Researcher: The target is a ferredoxin from Pseudomonadota, with this sequence: MPRGCKCKGHIMISVTFITNDNKVLQGPENSNLLRISLRGQGGIPFKCGGGLCGTCKCRIEQGQEHVDAVKPKERKHLSDEQIDQGYRMACQTFVNGDVSVSW

The starting binder is an antibody Fv: VH: EVQLVQSGAEVKKPGASVKVSCKASGYTITDHPQHWVRQAPGQGLEWIGYIALKLEFETYARKFQGRVTMTADTSTSTVYMELSSLRSEDTAVYYCARLVDDVEPGDDYWGQGTLVTVSS VL: DVQVTQSPSSLSASVGDRVTITCRSSQSVRYSNGKYWLSWYLHKPGKAPQLLIYEYNRRASGVPDRFSGSGSGTDFTLTISSLQPEDFATYYCQQDSNNLYTFGQGTKVEIK

Predicted structure:
């Protein structure tokens, strides 16, 4: 069960930002991973936010089953091996349960 | 071809607000942050902030926090910057820009600038 | 906040001279992915700024080879190997650190 908090009718999920001293931030279900990072200073790098650049590359260390499917845009920056290892473009990734990320 | 076209020059009194528009064409404004930069007479370039529409995120330089708001209308591909509580030192040319990222080729795009004059 | 300081504030040079402008950041600007997000701009009155260098050492599209960038850590350099008449302008470094952007104060390059 995600460690989410119900706030104003939302189910909350938690993201642990391993590379930033395991900082934990929360957002509602189906939140964009990069947006959570930007709003709470999670530390994932950012330049475009539209899936066109590779700057927001990260790895889902735990909770891969809680993120949405890899998008075609991400394959411009991620090999099949990297995808198998849990790499995602944070700007293209939506989170529906607890996850931990590194970069 | 990417173009950023800004609204015309404005003259304002101290204490008023100004809202500058920037219409983008040649790309989808939700795919890139939209920046604002100004230059006052005799001064250097000064970054104001950006809005990242797809991420529903805005950030502003500390100097402008509390006085600036950035918004957009995606149906007209237009972004706005509103600066309130104007002072004479806010007299400047205001630029909207799509700054460089690591998408090749390495290009940025700037609007033509909007002169805002604040005088009593 | 990260502070970015350029040196010198102005200089005078002749066509053909080698010109060097430095940019110092108050904090290291290396991202965890190994990149330095440091850019150089040329700015002339009445025109929008023109990107010259991005990612500290990459030339933007259409920028001549006489412009080069270098540096590491907190210290970065723009070099113009042979100054041309069109290079009379004010130059700015610009840094992205923690998703906040800062311009240096500018360096005015004047033709003798």
């Amino acid at each position: 069960m995600p460690r989410g908090c119900k706030c104003k009718g939302h189910i909350m999920i938690s993201v642990t930002f391993i590379t930033n001293d395991n900082k934990v931030l929360q957002g509602p279900e189906n939140s964009n991973l990069l947006r959570i990072s930007l709003r709470g200073q999670g530390g994932i790098p950012f330049k475009c936010g539209g899936g066109l650049c590779g700057t927001c590359k990260c790895r889902i260390e735990q909770g891969q089953e809680h993120v949405d499917a890899v998008k075609p845009k991400e394959r411009k920056h991620l090999s099949d091996e990297q995808i198998d290892q849990g790499y995602r473009m944070a700007c293209q990734t939506f989170v529906n349960g607890d996850v931990s990320v590194s970069w | 071809e990417v173009q950023l076209v800004q609204s015309g020059a404005e003259v304002k009194k101290p204490g008023a607000s100004v809202k500058v528009s920037c219409k983008a064409s040649g790309y989808t404004i939700t795919d890139h942050p939209q920046h604002w930069v100004r230059q006052a007479p005799g001064q250097g370039l000064e970054w104001i902030g950006y809005i990242a529409l797809k991420l529903e995120f805005e950030t502003y330089a500390r100097k402008f926090q509390g006085r600036v708001t950035m918004t957009a209308d995606t149906s007209t591909s237009t972004v706005y910057m509103e600066l309130s509580s104007l002072r004479s030192e806010d007299t400047a040319v205001y630029y909207c820009a799509r700054l460089v990222d690591d998408v090749e080729p390495g290009d940025d795009y700037w609007g033509q600038g909007t002169l805002v004059t604040v005088s009593s | 906040d990260v502070q970015v300081t350029q040196s010198p504030s102005s200089l005078s040079a002749s066509v053909g001279d080698r010109v060097t402008i430095t940019c110092r950041s108050s904090q290291s600007v290396r991202y965890s992915n190994g990149k330095y997000w440091l850019s150089w701009y040329l700015h002339k009155p009445g025109k929008a700024p023109q990107l010259l260098i991005y990612e500290y050492n990459r030339r933007a599209s259409g920028v001549p080879d006489r412009f080069s960038g270098s540096g590491s850590g907190t210290d970065f350099t723009l070099t113009i190997s042979s100054l041309q008449p069109e290079d009379f302008a004010t130059y700015y470094c610009q840094q992205d650190s923690n998703n906040l952007y800062t311009f240096g104060q500018g360096t005015k390059v004047e033709i003798k």

Where do they meet?

Modeller: Mostly along the target's loops. Target F46 lies against VH P33, Y50 and L55 and VL N99, while target K47 meets VH P33 and D101 and VL W37, D96 and Y101. CDR-H2 reaches the helical target residues L34, R35, L38 and R39, and CDR-H1 and CDR-H3 cover target L52. Numbering is sequential along each chain, rather than by an antibody scheme. All structures and outcomes here are computed, with no experiment behind them.

Researcher: Each round is compared with the parent, the best design so far. What comes of P to Y at position 33 and A to Q at position 52, both in VH?

Modeller: The pair is predicted to be very harmful. VH P33, in CDR-H1, nestles against target F46, K47 and C48, and VH A52, in CDR-H2, grazes the same F46. The variant has no reliable placement on the target. Both side chains grow, so crowding is plausible.

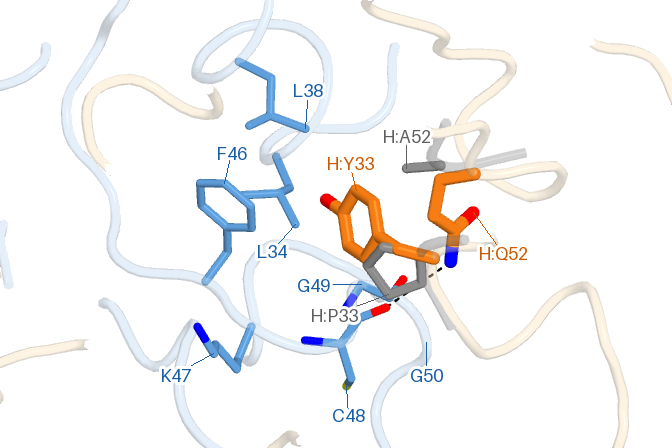
VH P to Y at position 33 and A to Q at position 52 are shown near target F46, K47 and C48, with old side chains gray, new ones orange and target residues blue. These views use one predicted model apiece and draw its polar contacts as dashes; the description keeps to bonds found in a majority of the models.

Researcher: What about F to M at VH position 57, with N to F at VL position 99?

Modeller: These swaps are predicted to be severely harmful. VH F57 rests on target L38 and R39, and VL N99, in CDR-L3, on target F46. One site loses a ring and the other gains one, but the new arrangement is too uncertain to show which matters.

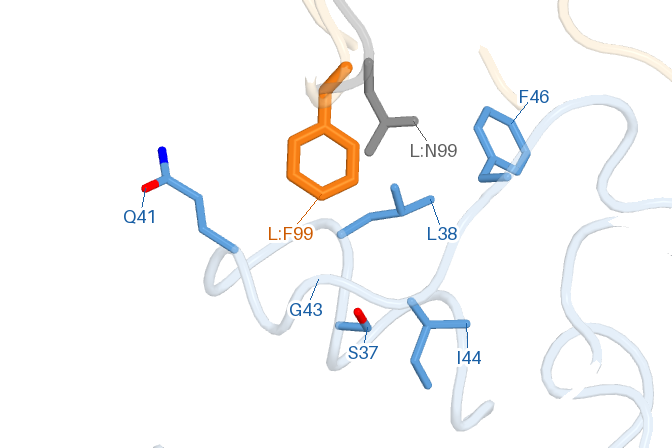
N to F at VL position 99 is overlaid on the parent's pose near target L38, I44 and F46.

Researcher: And L to E at position 55 plus D to H at position 102, in VH?

Modeller: The prediction is again very harmful, with no dependable docking. VH L55 makes hydrophobic contact with target L34 and F46, where a charged glutamate would probably be costly to bury. VH D102, in CDR-H3, touches target C53 and hydrogen-bonds to target T55, so its replacement may contribute too.

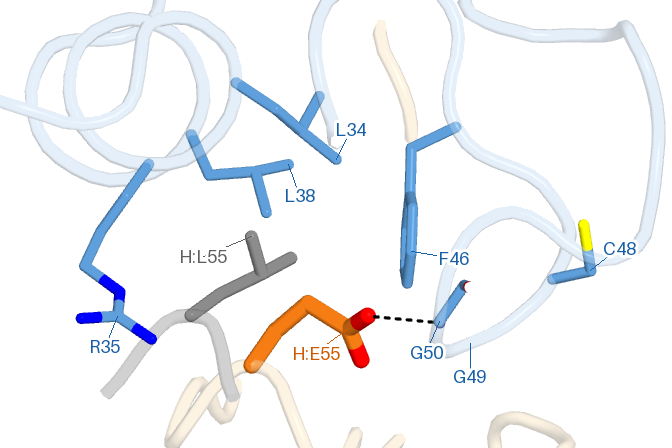
L to E at VH position 55 appears beside target L34, R35 and F46.

Researcher: Suppose Y to M at VH position 50 accompanies N to F at VL position 99.

Modeller: That is predicted to be highly harmful. Both original residues lean on target F46, and the variant finds no convincing fit. The swaps may distort the pocket around that ring, though neither is tested alone.

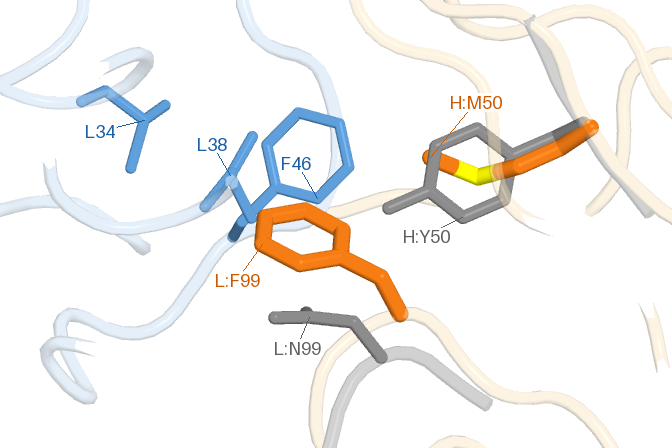
Y to M at VH position 50 and N to F at VL position 99 are laid onto the parent's pose by target L34, L38 and F46.

Researcher: How do L to F at position 38 and N to Y at position 98 fare in VL?

Modeller: They are predicted to be harmless, without real benefit, so the parent stays. VL position 38, in CDR-L1, has no lasting target contact either way. VL Y98, in CDR-L3, reaches target G43, which asparagine does not, and VL W37 picks up target T55. However, VH E56 loses its salt bridge to target R35, perhaps cancelling the gains.

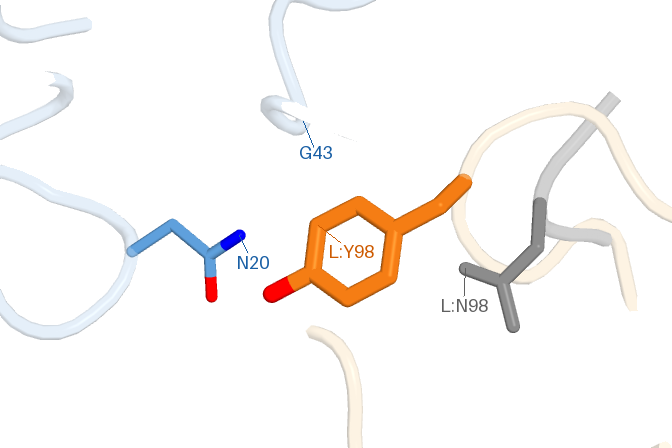
N to Y at VL position 98 is drawn with target N20 and G43.

Researcher: What of P to I at VH position 33 with W to Y at VL position 37?

Modeller: Together they are predicted to be very harmful. The proline and the CDR-L1 tryptophan both press on target K47. A branched side chain and a smaller ring could disturb that enclosure, but no trustworthy structure emerges to check this.

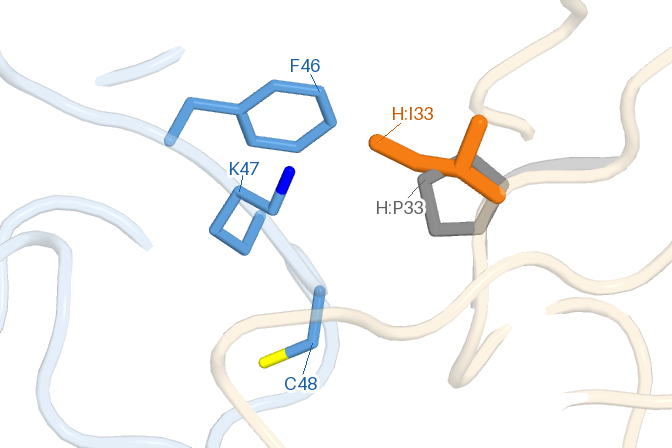
P to I at VH position 33 is superimposed on the parent's pose beside target F46, K47 and C48.

Researcher: And F to Y at VH position 57 alone?

Modeller: This swap is predicted to be harmless, but no improvement, and is not kept. Tyrosine preserves the ring's contact with target L38 and R39. Elsewhere, VL S32 comes against target W103, to little apparent effect.

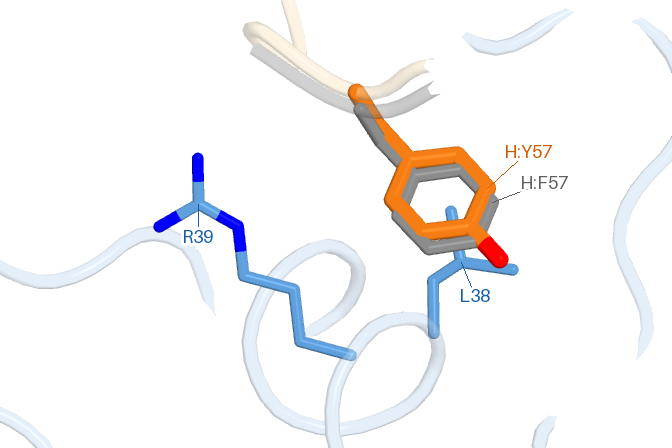
F to Y at VH position 57 is shown with target L38 and R39.

Researcher: What happens with L to W at position 55 and E to D at position 56 in VH?

Modeller: The result is predicted to be strongly harmful, and the complex cannot be placed with confidence. Tryptophan may be too large for leucine's space by target L34 and F46. VH E56 forms a salt bridge with target R35 and a backbone hydrogen bond with target R39, and the shorter aspartate might not sustain the bridge.

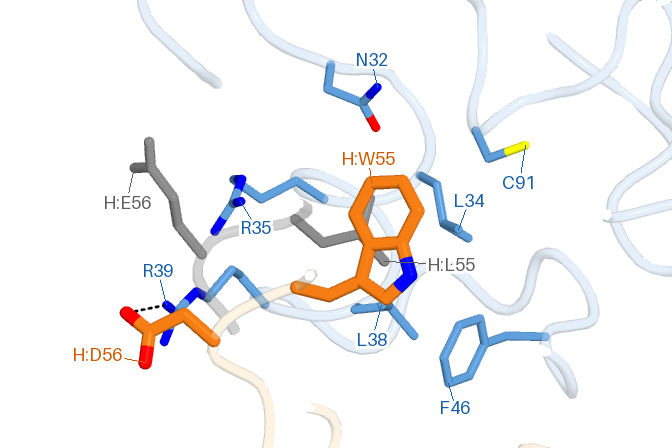
VH L to W at position 55 and E to D at position 56 appear among target L34, R35, R39 and F46.

Researcher: How about K to H at position 54 and V to S at position 103, also in VH?

Modeller: This pair is predicted to be helpful, and the variant becomes the parent. VH K54, in CDR-H2, puts a positive charge near target K73. Histidine, mostly neutral, instead brushes target N32, G49, C91 and Q92. VH S103, in CDR-H3, retains valine's contacts with target L52 and C53. VH D101 gains contact with that C53, while VH D102 loses its hydrogen bond to target T55. Relief of repulsion is a plausible reason, but neither swap can take sole credit.

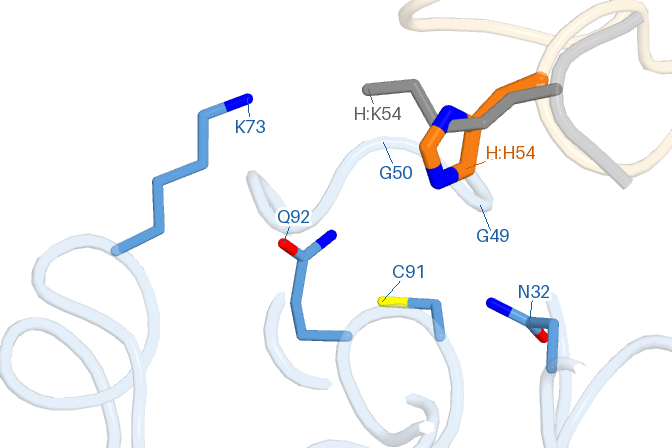
K to H at VH position 54 is drawn near target N32, G49, K73 and Q92.

Researcher: On this parent, what do P to Y at VH position 33 and N to F at VL position 99 do?

Modeller: They are predicted to be very harmful, leaving no credible docking. In the parent, VH P33 still meets target F46, K47 and C48, while VL N99 now touches target L38. Both swaps also feature in earlier setbacks, suggesting limited room for aromatic rings.

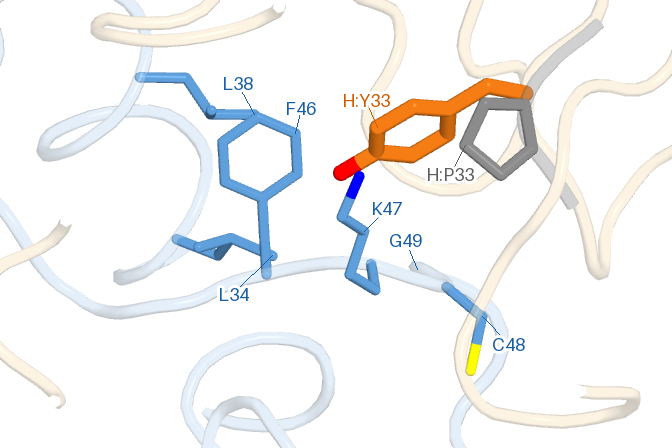
P to Y at VH position 33 is shown by target F46, K47 and C48.

Researcher: And P to I at VH position 33, with N to G at VL position 33?

Modeller: Harmless is the prediction, and the parent stands. VH I33 touches target F46 and forms a backbone-to-backbone hydrogen bond with target C48. Unlike proline, isoleucine has a backbone NH to offer. The CDR-L1 glycine gives up asparagine's contact with target P45, while VH H54 gains target G50. This casts suspicion on the VL W37 swap in the earlier isoleucine round, although the parents differ.

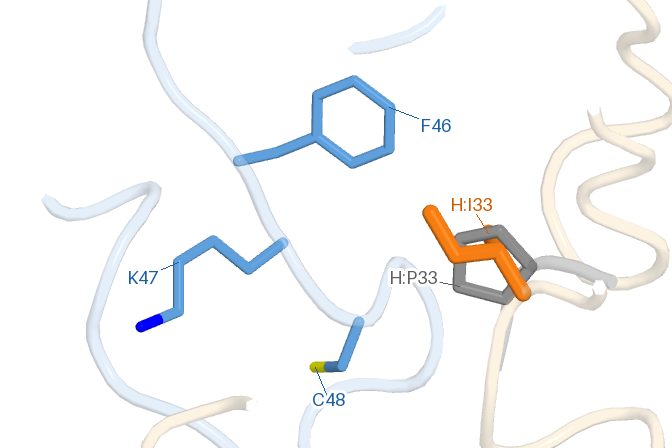
P to I at VH position 33 appears with target F46, K47 and C48.

Researcher: Within CDR-H3, what about D to G at VH position 101 and S to T at VH position 103?

Modeller: The combination is predicted to be neutral and is not carried forward. VH G101 loses aspartate's contact with target C53 and only skims target K47. VH T103 keeps target C53 but not L52. VH D102 gains hydrogen bonds to target T55, including its backbone, which may compensate.

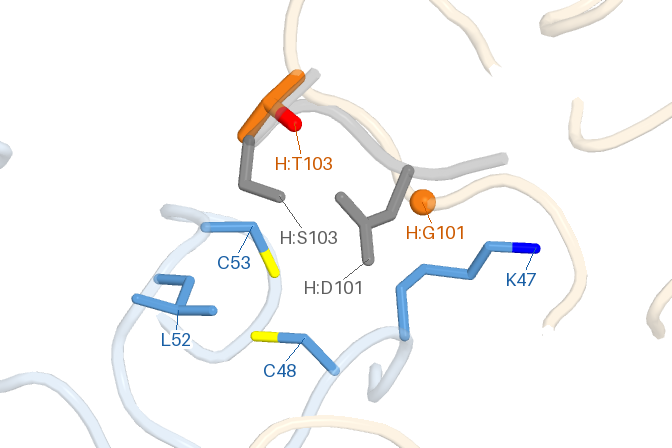
VH D to G at position 101 and S to T at position 103 are drawn near target K47, L52 and C53.

Researcher: What follows from D to W at position 96 and N to L at position 99 in VL?

Modeller: These CDR-L3 swaps are predicted to be severely harmful. They remove the acid that pairs with target K47 and alter the residue against target L38. No clear binding arrangement remains. Trading the lysine's charge partner for a bulky ring could be responsible, but the leucine may share the blame.

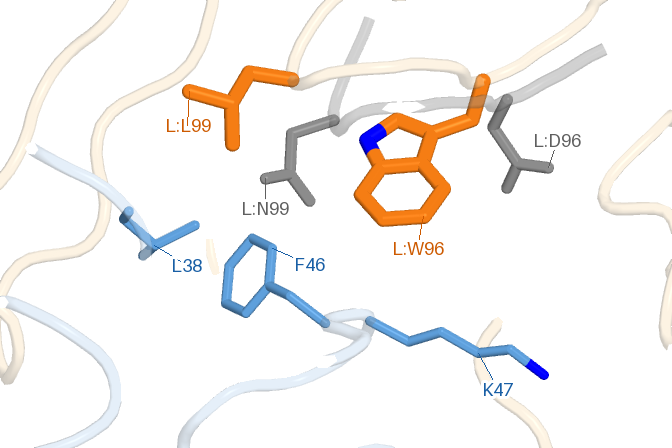
VL D to W at position 96 and N to L at position 99 are shown with target L38, F46 and K47.

Researcher: And S to Y at VL position 32, by itself?

Modeller: It is predicted to be helpful and joins the parent. The CDR-L1 serine hydrogen-bonds to target W103, whereas tyrosine lies against both target P45 and W103. Proline and tryptophan offer good surfaces for an aromatic ring, which likely explains the gain. VH D102 also regains its hydrogen bond to target T55, VL R30 bonds to the backbone of target G43, and VL Y31 leaves target P45.

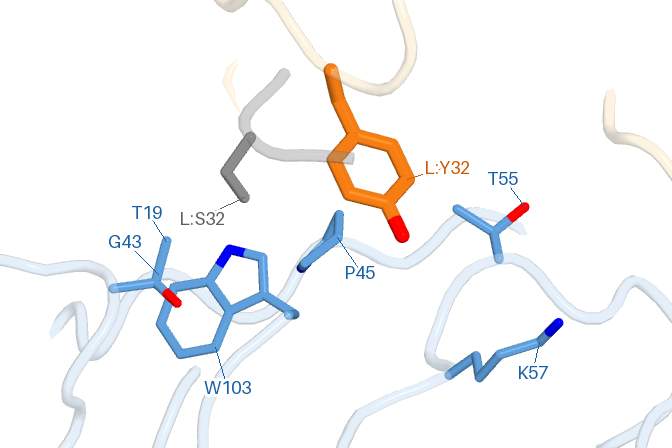
S to Y at VL position 32 appears beside target G43, P45 and W103.

Researcher: What about L to P at position 53 and S to P at position 103 in VH?

Modeller: The prolines are predicted to be helpful together, and both are kept. VH position 53, in CDR-H2, has no persistent target contact before or after. VH P103 drops serine's contact with target L52, and VH D102 loses its bond to target T55. The contacts do not explain the gain, though the prolines might stiffen their loops in a useful shape.

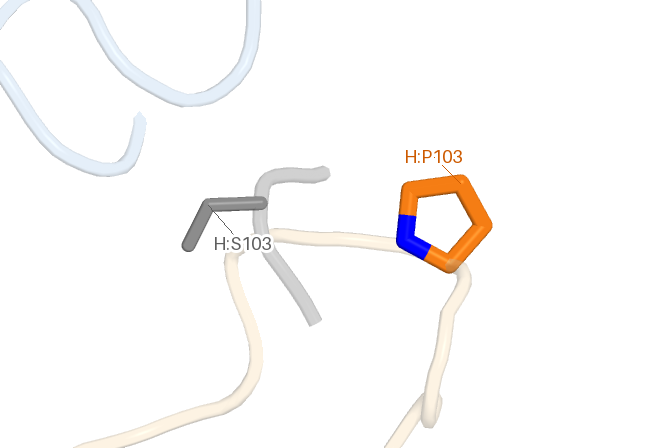
S to P at VH position 103 is shown with the old binder laid onto the new pose.

Researcher: How does F to Y at VH position 57 fare on this parent?

Modeller: Here it is predicted to be harmful, so phenylalanine stays. Both rings rest on target L38 and R39, leaving the loss unexplained by contacts. Since the same swap is neutral in the starting design, its effect seems to depend on the surrounding sequence.

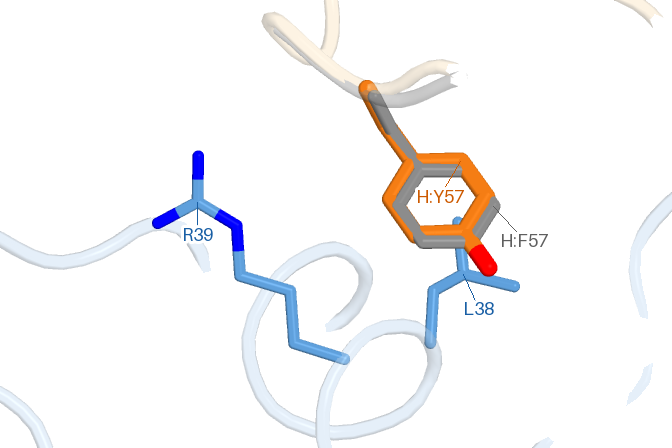
F to Y at VH position 57 is drawn against target L38 and R39.

Researcher: Which design is best overall?

Modeller: The one carrying VH P53, H54 and P103 with VL Y32: VH: EVQLVQSGAEVKKPGASVKVSCKASGYTITDHPQHWVRQAPGQGLEWIGYIAPHLEFETYARKFQGRVTMTADTSTSTVYMELSSLRSEDTAVYYCARLVDDPEPGDDYWGQGTLVTVSS VL: DVQVTQSPSSLSASVGDRVTITCRSSQSVRYYNGKYWLSWYLHKPGKAPQLLIYEYNRRASGVPDRFSGSGSGTDFTLTISSLQPEDFATYYCQQDSNNLYTFGQGTKVEIK

Its interface is confidently modelled and predicted to be far better than the starting one. VH H54 now hydrogen-bonds to the backbone of target C48 and G49. Salt bridges join VH D31 to target K73 and VL E55, in CDR-L2, to target K47.

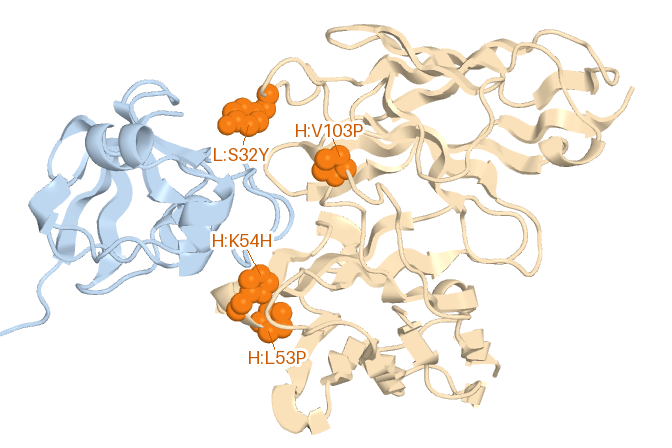
The whole final complex shows the target in pale blue and the binder in pale orange, with side chains that differ from the start as orange spheres.

Researcher: So what does this target want from a binder?

Modeller: The predictions favor snug, largely hydrophobic cover for target L34, L38 and F46, supplied by VH P33, Y50, L55 and F57. They favor VL W37 and an acidic partner around target K47, and an aromatic ring at VL position 32 against target P45 and W103, the only gain traced to a single swap. They also prefer histidine to lysine at VH position 54, and prolines at VH positions 53 and 103, though that evidence comes from paired swaps.

They disfavor tyrosine at VH position 57 in the final design. With the same caution about pairs, they argue against aromatic bulk at VH position 33, large hydrophobic residues at VL position 99, an acid or tryptophan at VH position 55, and tryptophan in place of VL D96.